User: The target is a DUF779 domain-containing protein from Brochothrix, possibly just one domain of it. How does the starting nanobody sit on it?

Target: MKVTDEAQAFLAPILAAYEALDTICVFDSSCDCGSEHGDATHHHLSLSLEAPLPDDIVMPINGHLNVAWNKELNEKVANIIIDYNDAGLFVRQ

Starting nanobody: DVQLQASGGGSVQAGGSLRLSCVASQNIPDYFNLGWYRQVPGSQRERVALIEMGFPLYAGSVEGRFTISRDNAKNSIYLQMNNLKPEDSAVYYCRASDSDDYWGQGTQVTVSS

Model: Every structure and binding effect described here is a computational prediction, not a measurement. Numbering is sequential along each chain, with no antibody scheme.

In CDR1, Phe32 rests against target Tyr18, Leu21 and Leu49. Binder Asn33 and Glu52 hydrogen-bond to the backbone of that Leu49, which lies in a strand. Next to it, target Glu50 forms salt bridges with binder Arg47 and Arg95 and a hydrogen bond with binder Tyr37. From the nanobody framework, Tyr37, Arg47 and Trp103 meet target Leu53, while Gln44 hydrogen-bonds to target Asp56 and Asn70. This design is the initial reference.

User: What do the binder mutations L57M and Y58R do?

Model: They are predicted to weaken binding, so the reference stays. Neither original CDR2 residue holds a steady contact with the target, and the candidate cannot be placed reliably, so contacts offer no explanation.

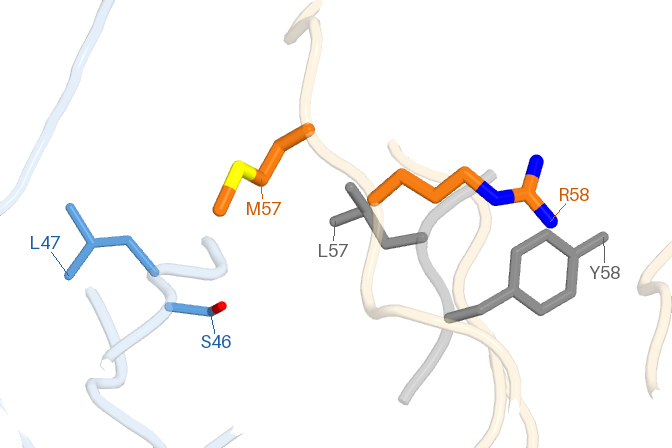
L57M and Y58R overlaid on the reference pose near target Ser46 and Leu47, with old side chains gray, new ones orange and target residues blue. In every panel, a dashed line is a polar contact in that particular model; the text counts only contacts that most of the models share.

User: What about N33L with S99N?

Model: Predicted binding is improved, and this candidate becomes the reference. Leu33 gives up the hydrogen bond to target Leu49 and lies against target Glu50. In CDR3, Ser99 only grazes target Ala20, whereas Asn99 meets target Tyr18 and hydrogen-bonds to the Glu19 backbone. The longer amide may reach that loop better, though either mutation could supply the gain.

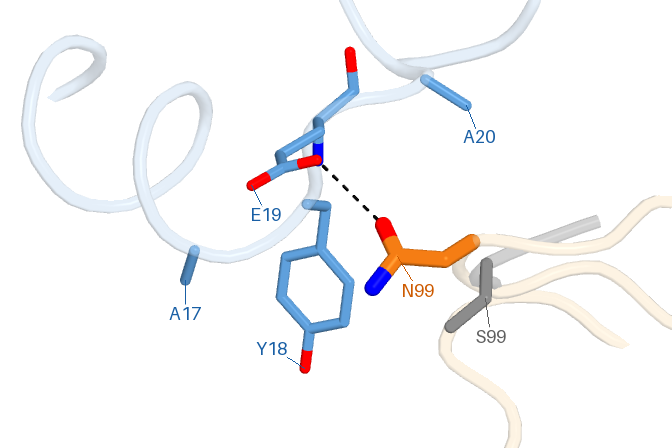
S99N beside target Ala17 through Ala20, with the old binder overlaid on the new pose.

User: And E52Q with L57M?

Model: This candidate is far less likely to bind, by the model. In the reference, Glu52 contacts target Ser48 and Leu49, and Leu57 brushes target Phe27 and Leu47. No dependable pose shows what replaces these contacts, and neither mutation can be singled out.

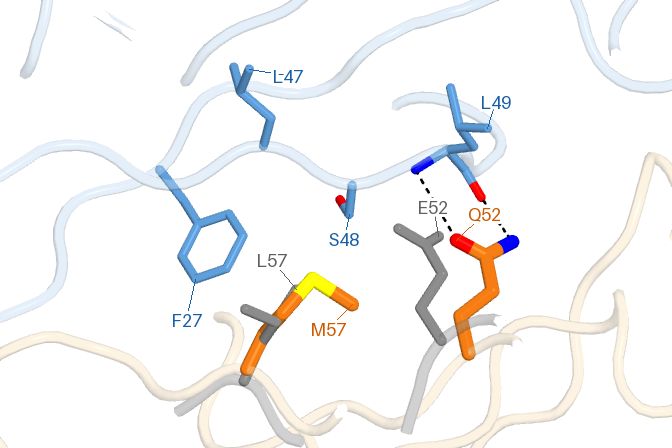
E52Q and L57M near target Phe27, Leu47, Ser48 and Leu49.

User: How do F55K and Y58R fare?

Model: The pair is predicted to strengthen binding and is carried forward. Position 55 has no steady contact before or after. Tyr58 only skims target Phe27 and Ser29, but Arg58 forms a salt bridge with target Asp32 and a backbone-to-backbone hydrogen bond with target Ser30. The backbone of binder Ala59 also bonds to that serine. Charge pairing plausibly helps align CDR2 with this strand, although Y58R also appears in the rejected candidate with L57M, so its partner matters.

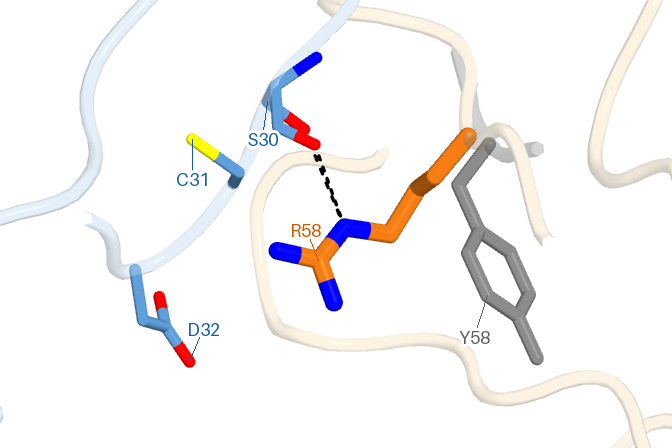
Y58R beside target Ser30, Cys31 and Asp32.

User: What happens with E52D and D98N?

Model: Predicted binding is greatly reduced. Asp52 keeps the charge but loses the hydrogen bond to the target Leu49 backbone, perhaps because it is too short. Position 98 merely trades a faint contact with target Tyr18 for one with Leu21. Binder Phe32 also leaves target Ile14, Tyr18 and Leu21, though binder Tyr31 picks up Tyr18.

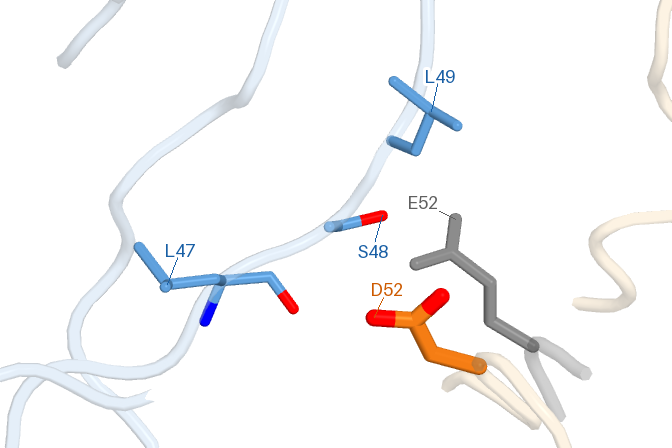
E52D beside target Leu47, Ser48 and Leu49.

User: What about E52Y with R58Q?

Model: They are predicted to weaken binding sharply, and no trustworthy pose emerges. Glutamine lacks the charge Arg58 offers target Asp32, and a bulky ring may not fit where Glu52 meets target Ser48 and Leu49. Both explanations are inferences.

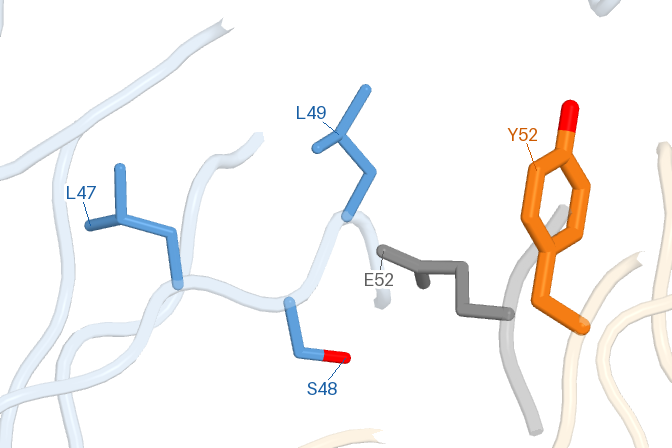
E52Y overlaid on the reference pose near target Leu47, Ser48 and Leu49.

User: And F32I with D98G?

Model: By the model, this candidate is more likely to bind, making it the new reference. Phe32 contacts target Ile14, Tyr18, Leu21 and Leu49, while the smaller Ile32 keeps only Tyr18 and Leu21. Gly98, like the aspartate, makes only glancing contact. Removing a charge or freeing the CDR3 backbone might help, but the contacts do not explain the gain.

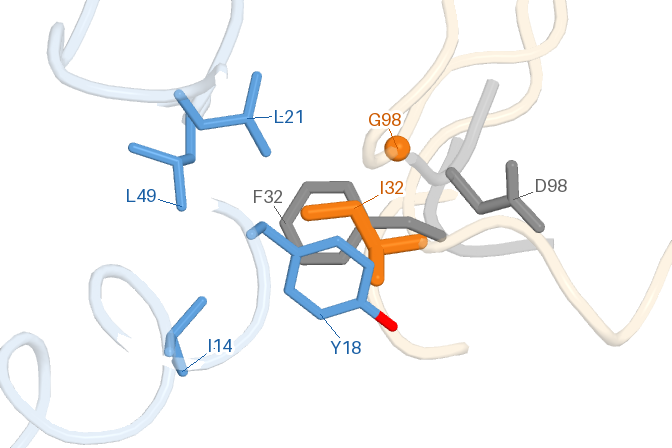
F32I and D98G near target Ile14, Tyr18, Leu21 and Leu49.

User: What do Y31L and E52Q do?

Model: They are predicted to strengthen binding, and both join the reference. Tyr31 has no stable contact, whereas Leu31 nestles against target Ile14, Tyr18 and Leu21, a hydrophobic patch that seems to suit it. Gln52 retains the hydrogen bond to the target Leu49 backbone, suggesting that length and polarity matter more there than charge. Binder Arg47 also gains a salt bridge with target Asp56. E52Q is thus tolerated here, despite its earlier result with L57M.

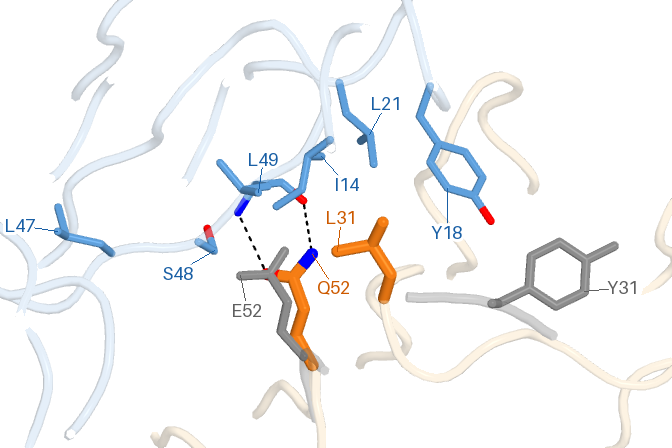
E52Q and Y31L with target Ile14, Tyr18, Leu21 and Leu47 through Leu49.

User: How about L33F and R95K?

Model: Predicted binding is reduced. Phe33 still touches target Glu50, and Lys95 keeps the salt bridge to it, but arginine's hydrogen bond to the target Ala51 backbone is gone. Binder Leu31 also leaves its patch. Charge alone may not replace arginine's branched hydrogen-bonding group.

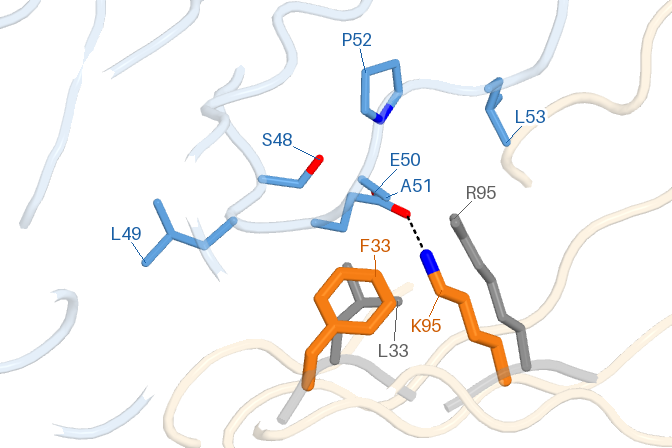
R95K and L33F along target Ser48 through Leu53.

User: What comes of L50S with N99Y?

Model: The model makes this candidate less likely to bind. In CDR2, Ser50 loses leucine's hydrophobic contact with target Phe27. Tyr99 only grazes target Ala20, giving up asparagine's hydrogen bonds to the Glu19 and Ala20 backbone. Either loss could matter.

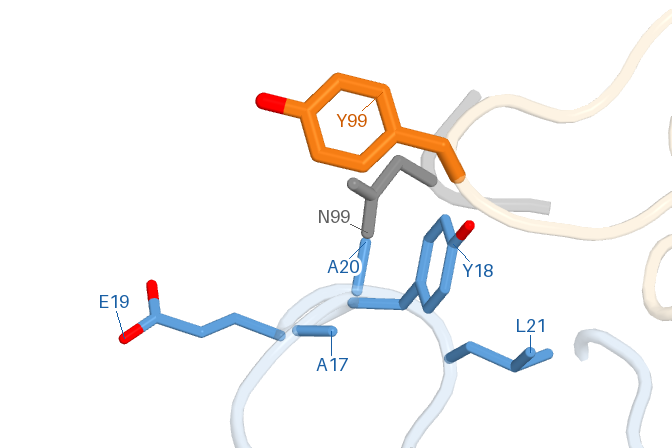
N99Y beside target Ala17 through Leu21.

User: And L31I with N99E?

Model: These are predicted to weaken binding. Ile31 does not hold the patch that leucine covers, which suggests that shape matters as well as hydrophobicity. Glu99 stays against target Tyr18 but loses the backbone hydrogen bonds, possibly because a carboxylate cannot donate them as an amide can.

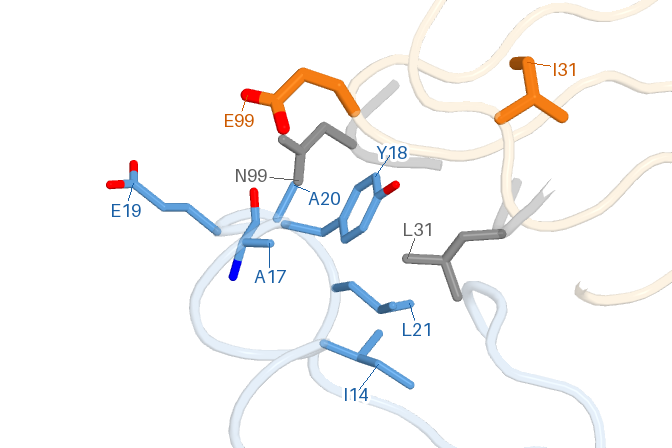
N99E and L31I near target Ile14 and Ala17 through Leu21.

User: What about L31V and K55V?

Model: Predicted binding is much reduced. Val31 loses the patch. Lys55 only brushes target Leu89, while Val55 engages target Phe10, Ile14 and Leu49. The pose shifts, taking binder Leu57 off target Phe27 and Ser46 and breaking the bridge from binder Arg47 to target Asp56. The new hydrophobic contacts may come at the expense of the existing fit.

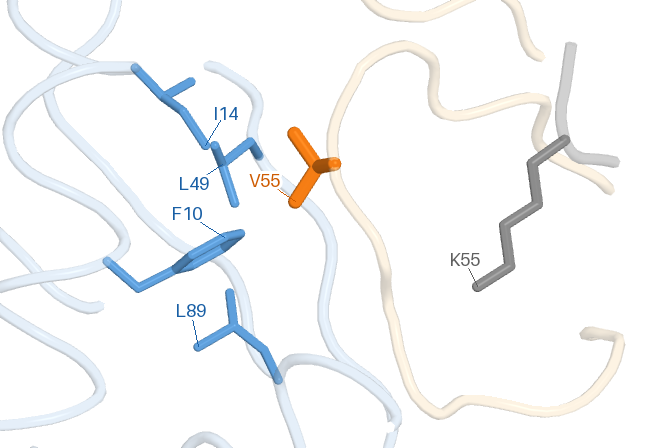
K55V near target Phe10, Ile14, Leu49 and Leu89, with the old binder overlaid on the new pose.

User: How do L50P and L57I fare?

Model: The candidate is far less likely to bind, by the model, and its placement is uncertain. Both original leucines lean on target Phe27, and Leu57 also meets target Ser46. Proline may distort the binder's strand, but its effect is not separable from that of L57I.

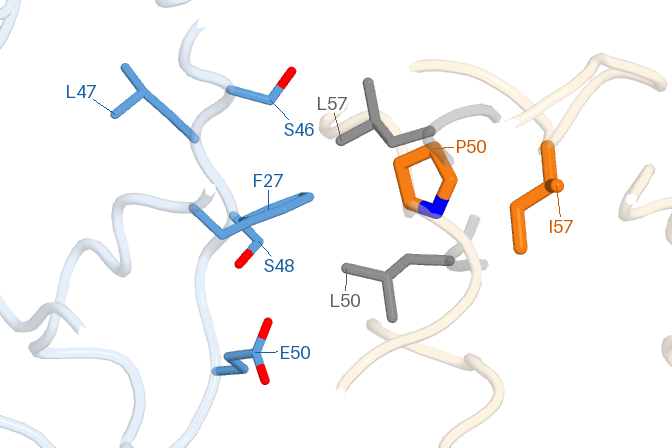
L57I and L50P overlaid on the reference pose near target Phe27, Ser46, Leu47, Ser48 and Glu50.

User: And L31F with D101R?

Model: Together they are predicted to weaken binding greatly. Phe31 keeps target Ile14 and Tyr18 but loses Leu21, and Arg101 lacks aspartate's light touch on target Ala51. Binder Arg95 and Ser97 both lose hydrogen bonds to that alanine's backbone, so a disturbed CDR3 may contribute.

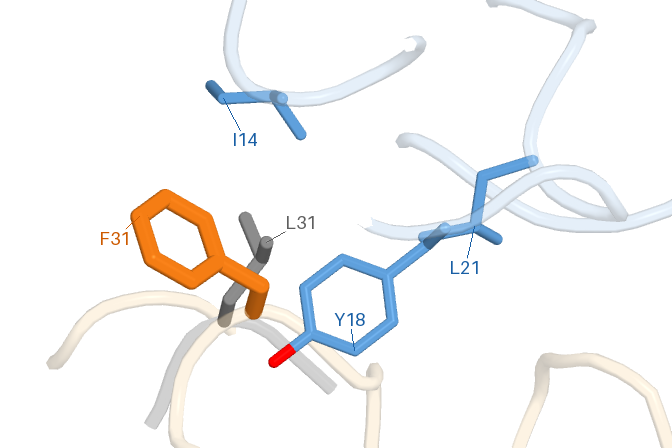
L31F beside target Ile14, Tyr18 and Leu21.

User: What do A59S and G98S do?

Model: Predicted binding is reduced. Ser59 preserves the backbone hydrogen bond to target Ser30, and position 98 remains peripheral. These local contacts explain little, though binder Leu31 comes away from its hydrophobic patch.

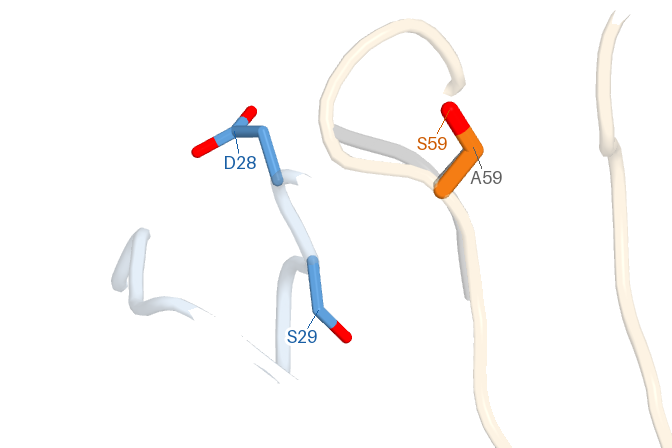
A59S beside target Asp28 and Ser29.

User: What about L33A with L50F?

Model: By the model, binding becomes less likely. Ala33 only skims target Leu49 and Glu50, where leucine sits firmly against Glu50. Phe50 keeps target Phe27 and adds Ser48, but binder Leu57 loses target Ser46, and binder Arg58 loses its bond to target Ser29. The larger ring may displace CDR2, or alanine may leave a gap.

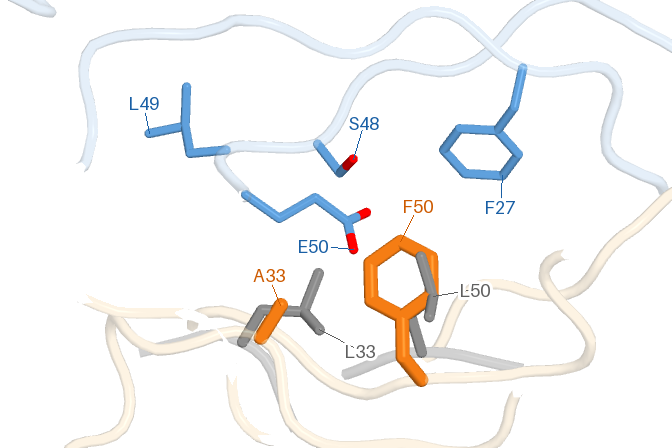
L50F and L33A near target Phe27, Ser48, Leu49 and Glu50.

User: And L31F with R58Y?

Model: Predicted binding is sharply reduced. Phe31 covers leucine's patch and reaches target Leu49 too. Tyr58, however, loses the salt bridge to target Asp32 and the hydrogen bonds to target Ser29 and Ser30. Binder Ala59 and Gly60 lose their backbone bonds to that strand as well, making its release a plausible cause.

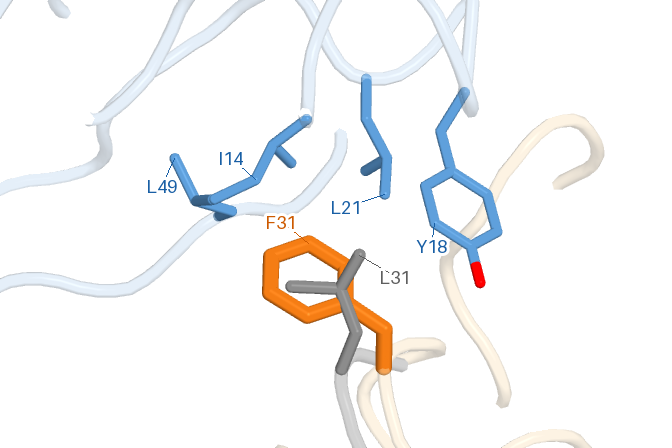
L31F beside target Ile14, Tyr18, Leu21 and Leu49.

User: How about P29L and L57F?

Model: This pair is predicted to weaken binding. In CDR1, Leu29 loses proline's faint contact with target Tyr18, while Phe57 keeps target Ser46 but not Phe27. Binder Leu31 leaves its patch, perhaps because Pro29 helps shape the loop.

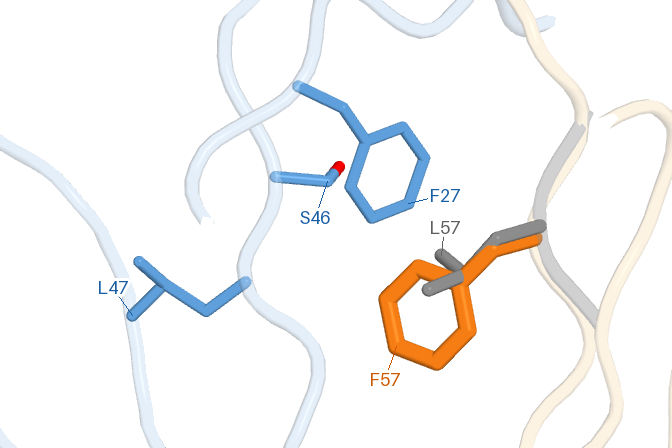
L57F near target Phe27, Ser46 and Leu47.

User: What happens with L31M and N99Y?

Model: The candidate is less likely to bind, by the model. Flexible Met31 makes no lasting contact with leucine's patch. Tyr99 rests against target Tyr18 without asparagine's bonds to the target Glu19 and Ala20 backbone. Both changes may loosen the hold on this region.

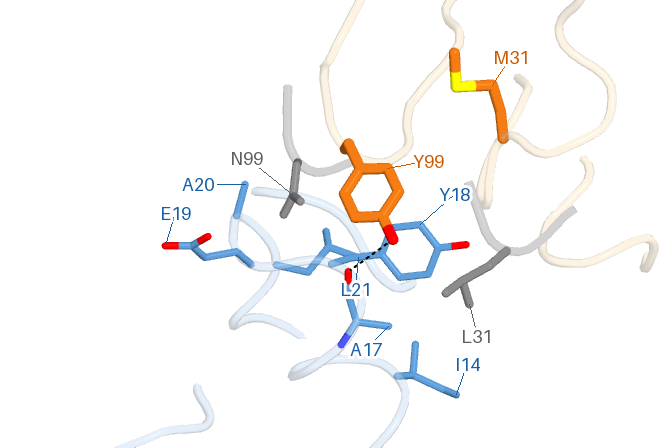
N99Y and L31M near target Ile14 and Ala17 through Leu21.

User: Which design is best overall?

Model: The reference established by Y31L and E52Q, which also carries F32I, N33L, F55K, Y58R, D98G and S99N. Its predicted binding is greatly improved over the start, and its interface is modelled with confidence.

Final nanobody: DVQLQASGGGSVQAGGSLRLSCVASQNIPDLILLGWYRQVPGSQRERVALIQMGKPLRAGSVEGRFTISRDNAKNSIYLQMNNLKPEDSAVYYCRASGNDDYWGQGTQVTVSS

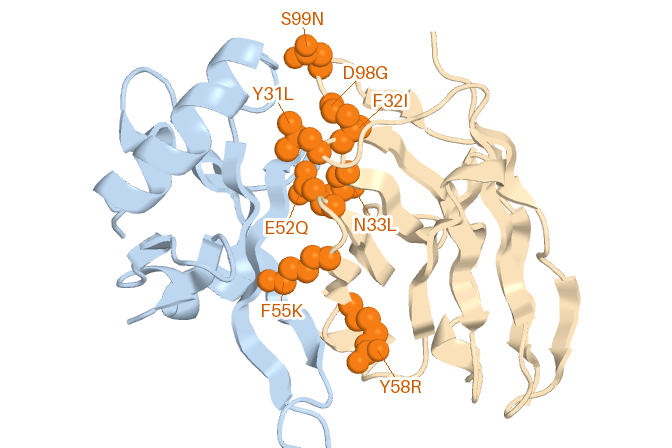
The final complex, with the target pale blue, the binder pale orange and side chains that differ from the start as orange spheres.

User: What does this target want from a binder?

Model: Since the mutations come in pairs, individual preferences are inferred. The predictions favor leucine at binder position 31 against target Ile14, Tyr18 and Leu21, with aliphatic Ile32 and Leu33 alongside. They favor amides that reach exposed backbone: binder Gln52 at target Leu49, where glutamate also serves, and binder Asn99 at target Glu19 and Ala20.

In CDR2, they favor Leu50 and Leu57 against target Phe27, and Arg58 paired with target Asp32 while the binder backbone bonds along target Asp28 through Ser30. Binder Arg47, Arg95 and Tyr37 surround target Glu50, and binder Tyr37 and Trp103 cover target Leu53, though the framework positions are untested.

The predictions disfavor candidates that replace binder Leu31, even with similar hydrophobic residues, shorten or greatly enlarge position 52, or give up Leu50, Leu57, Arg58, Arg95 or Asn99. They also disfavor added hydrophobic contact that dislodges the rest of the interface.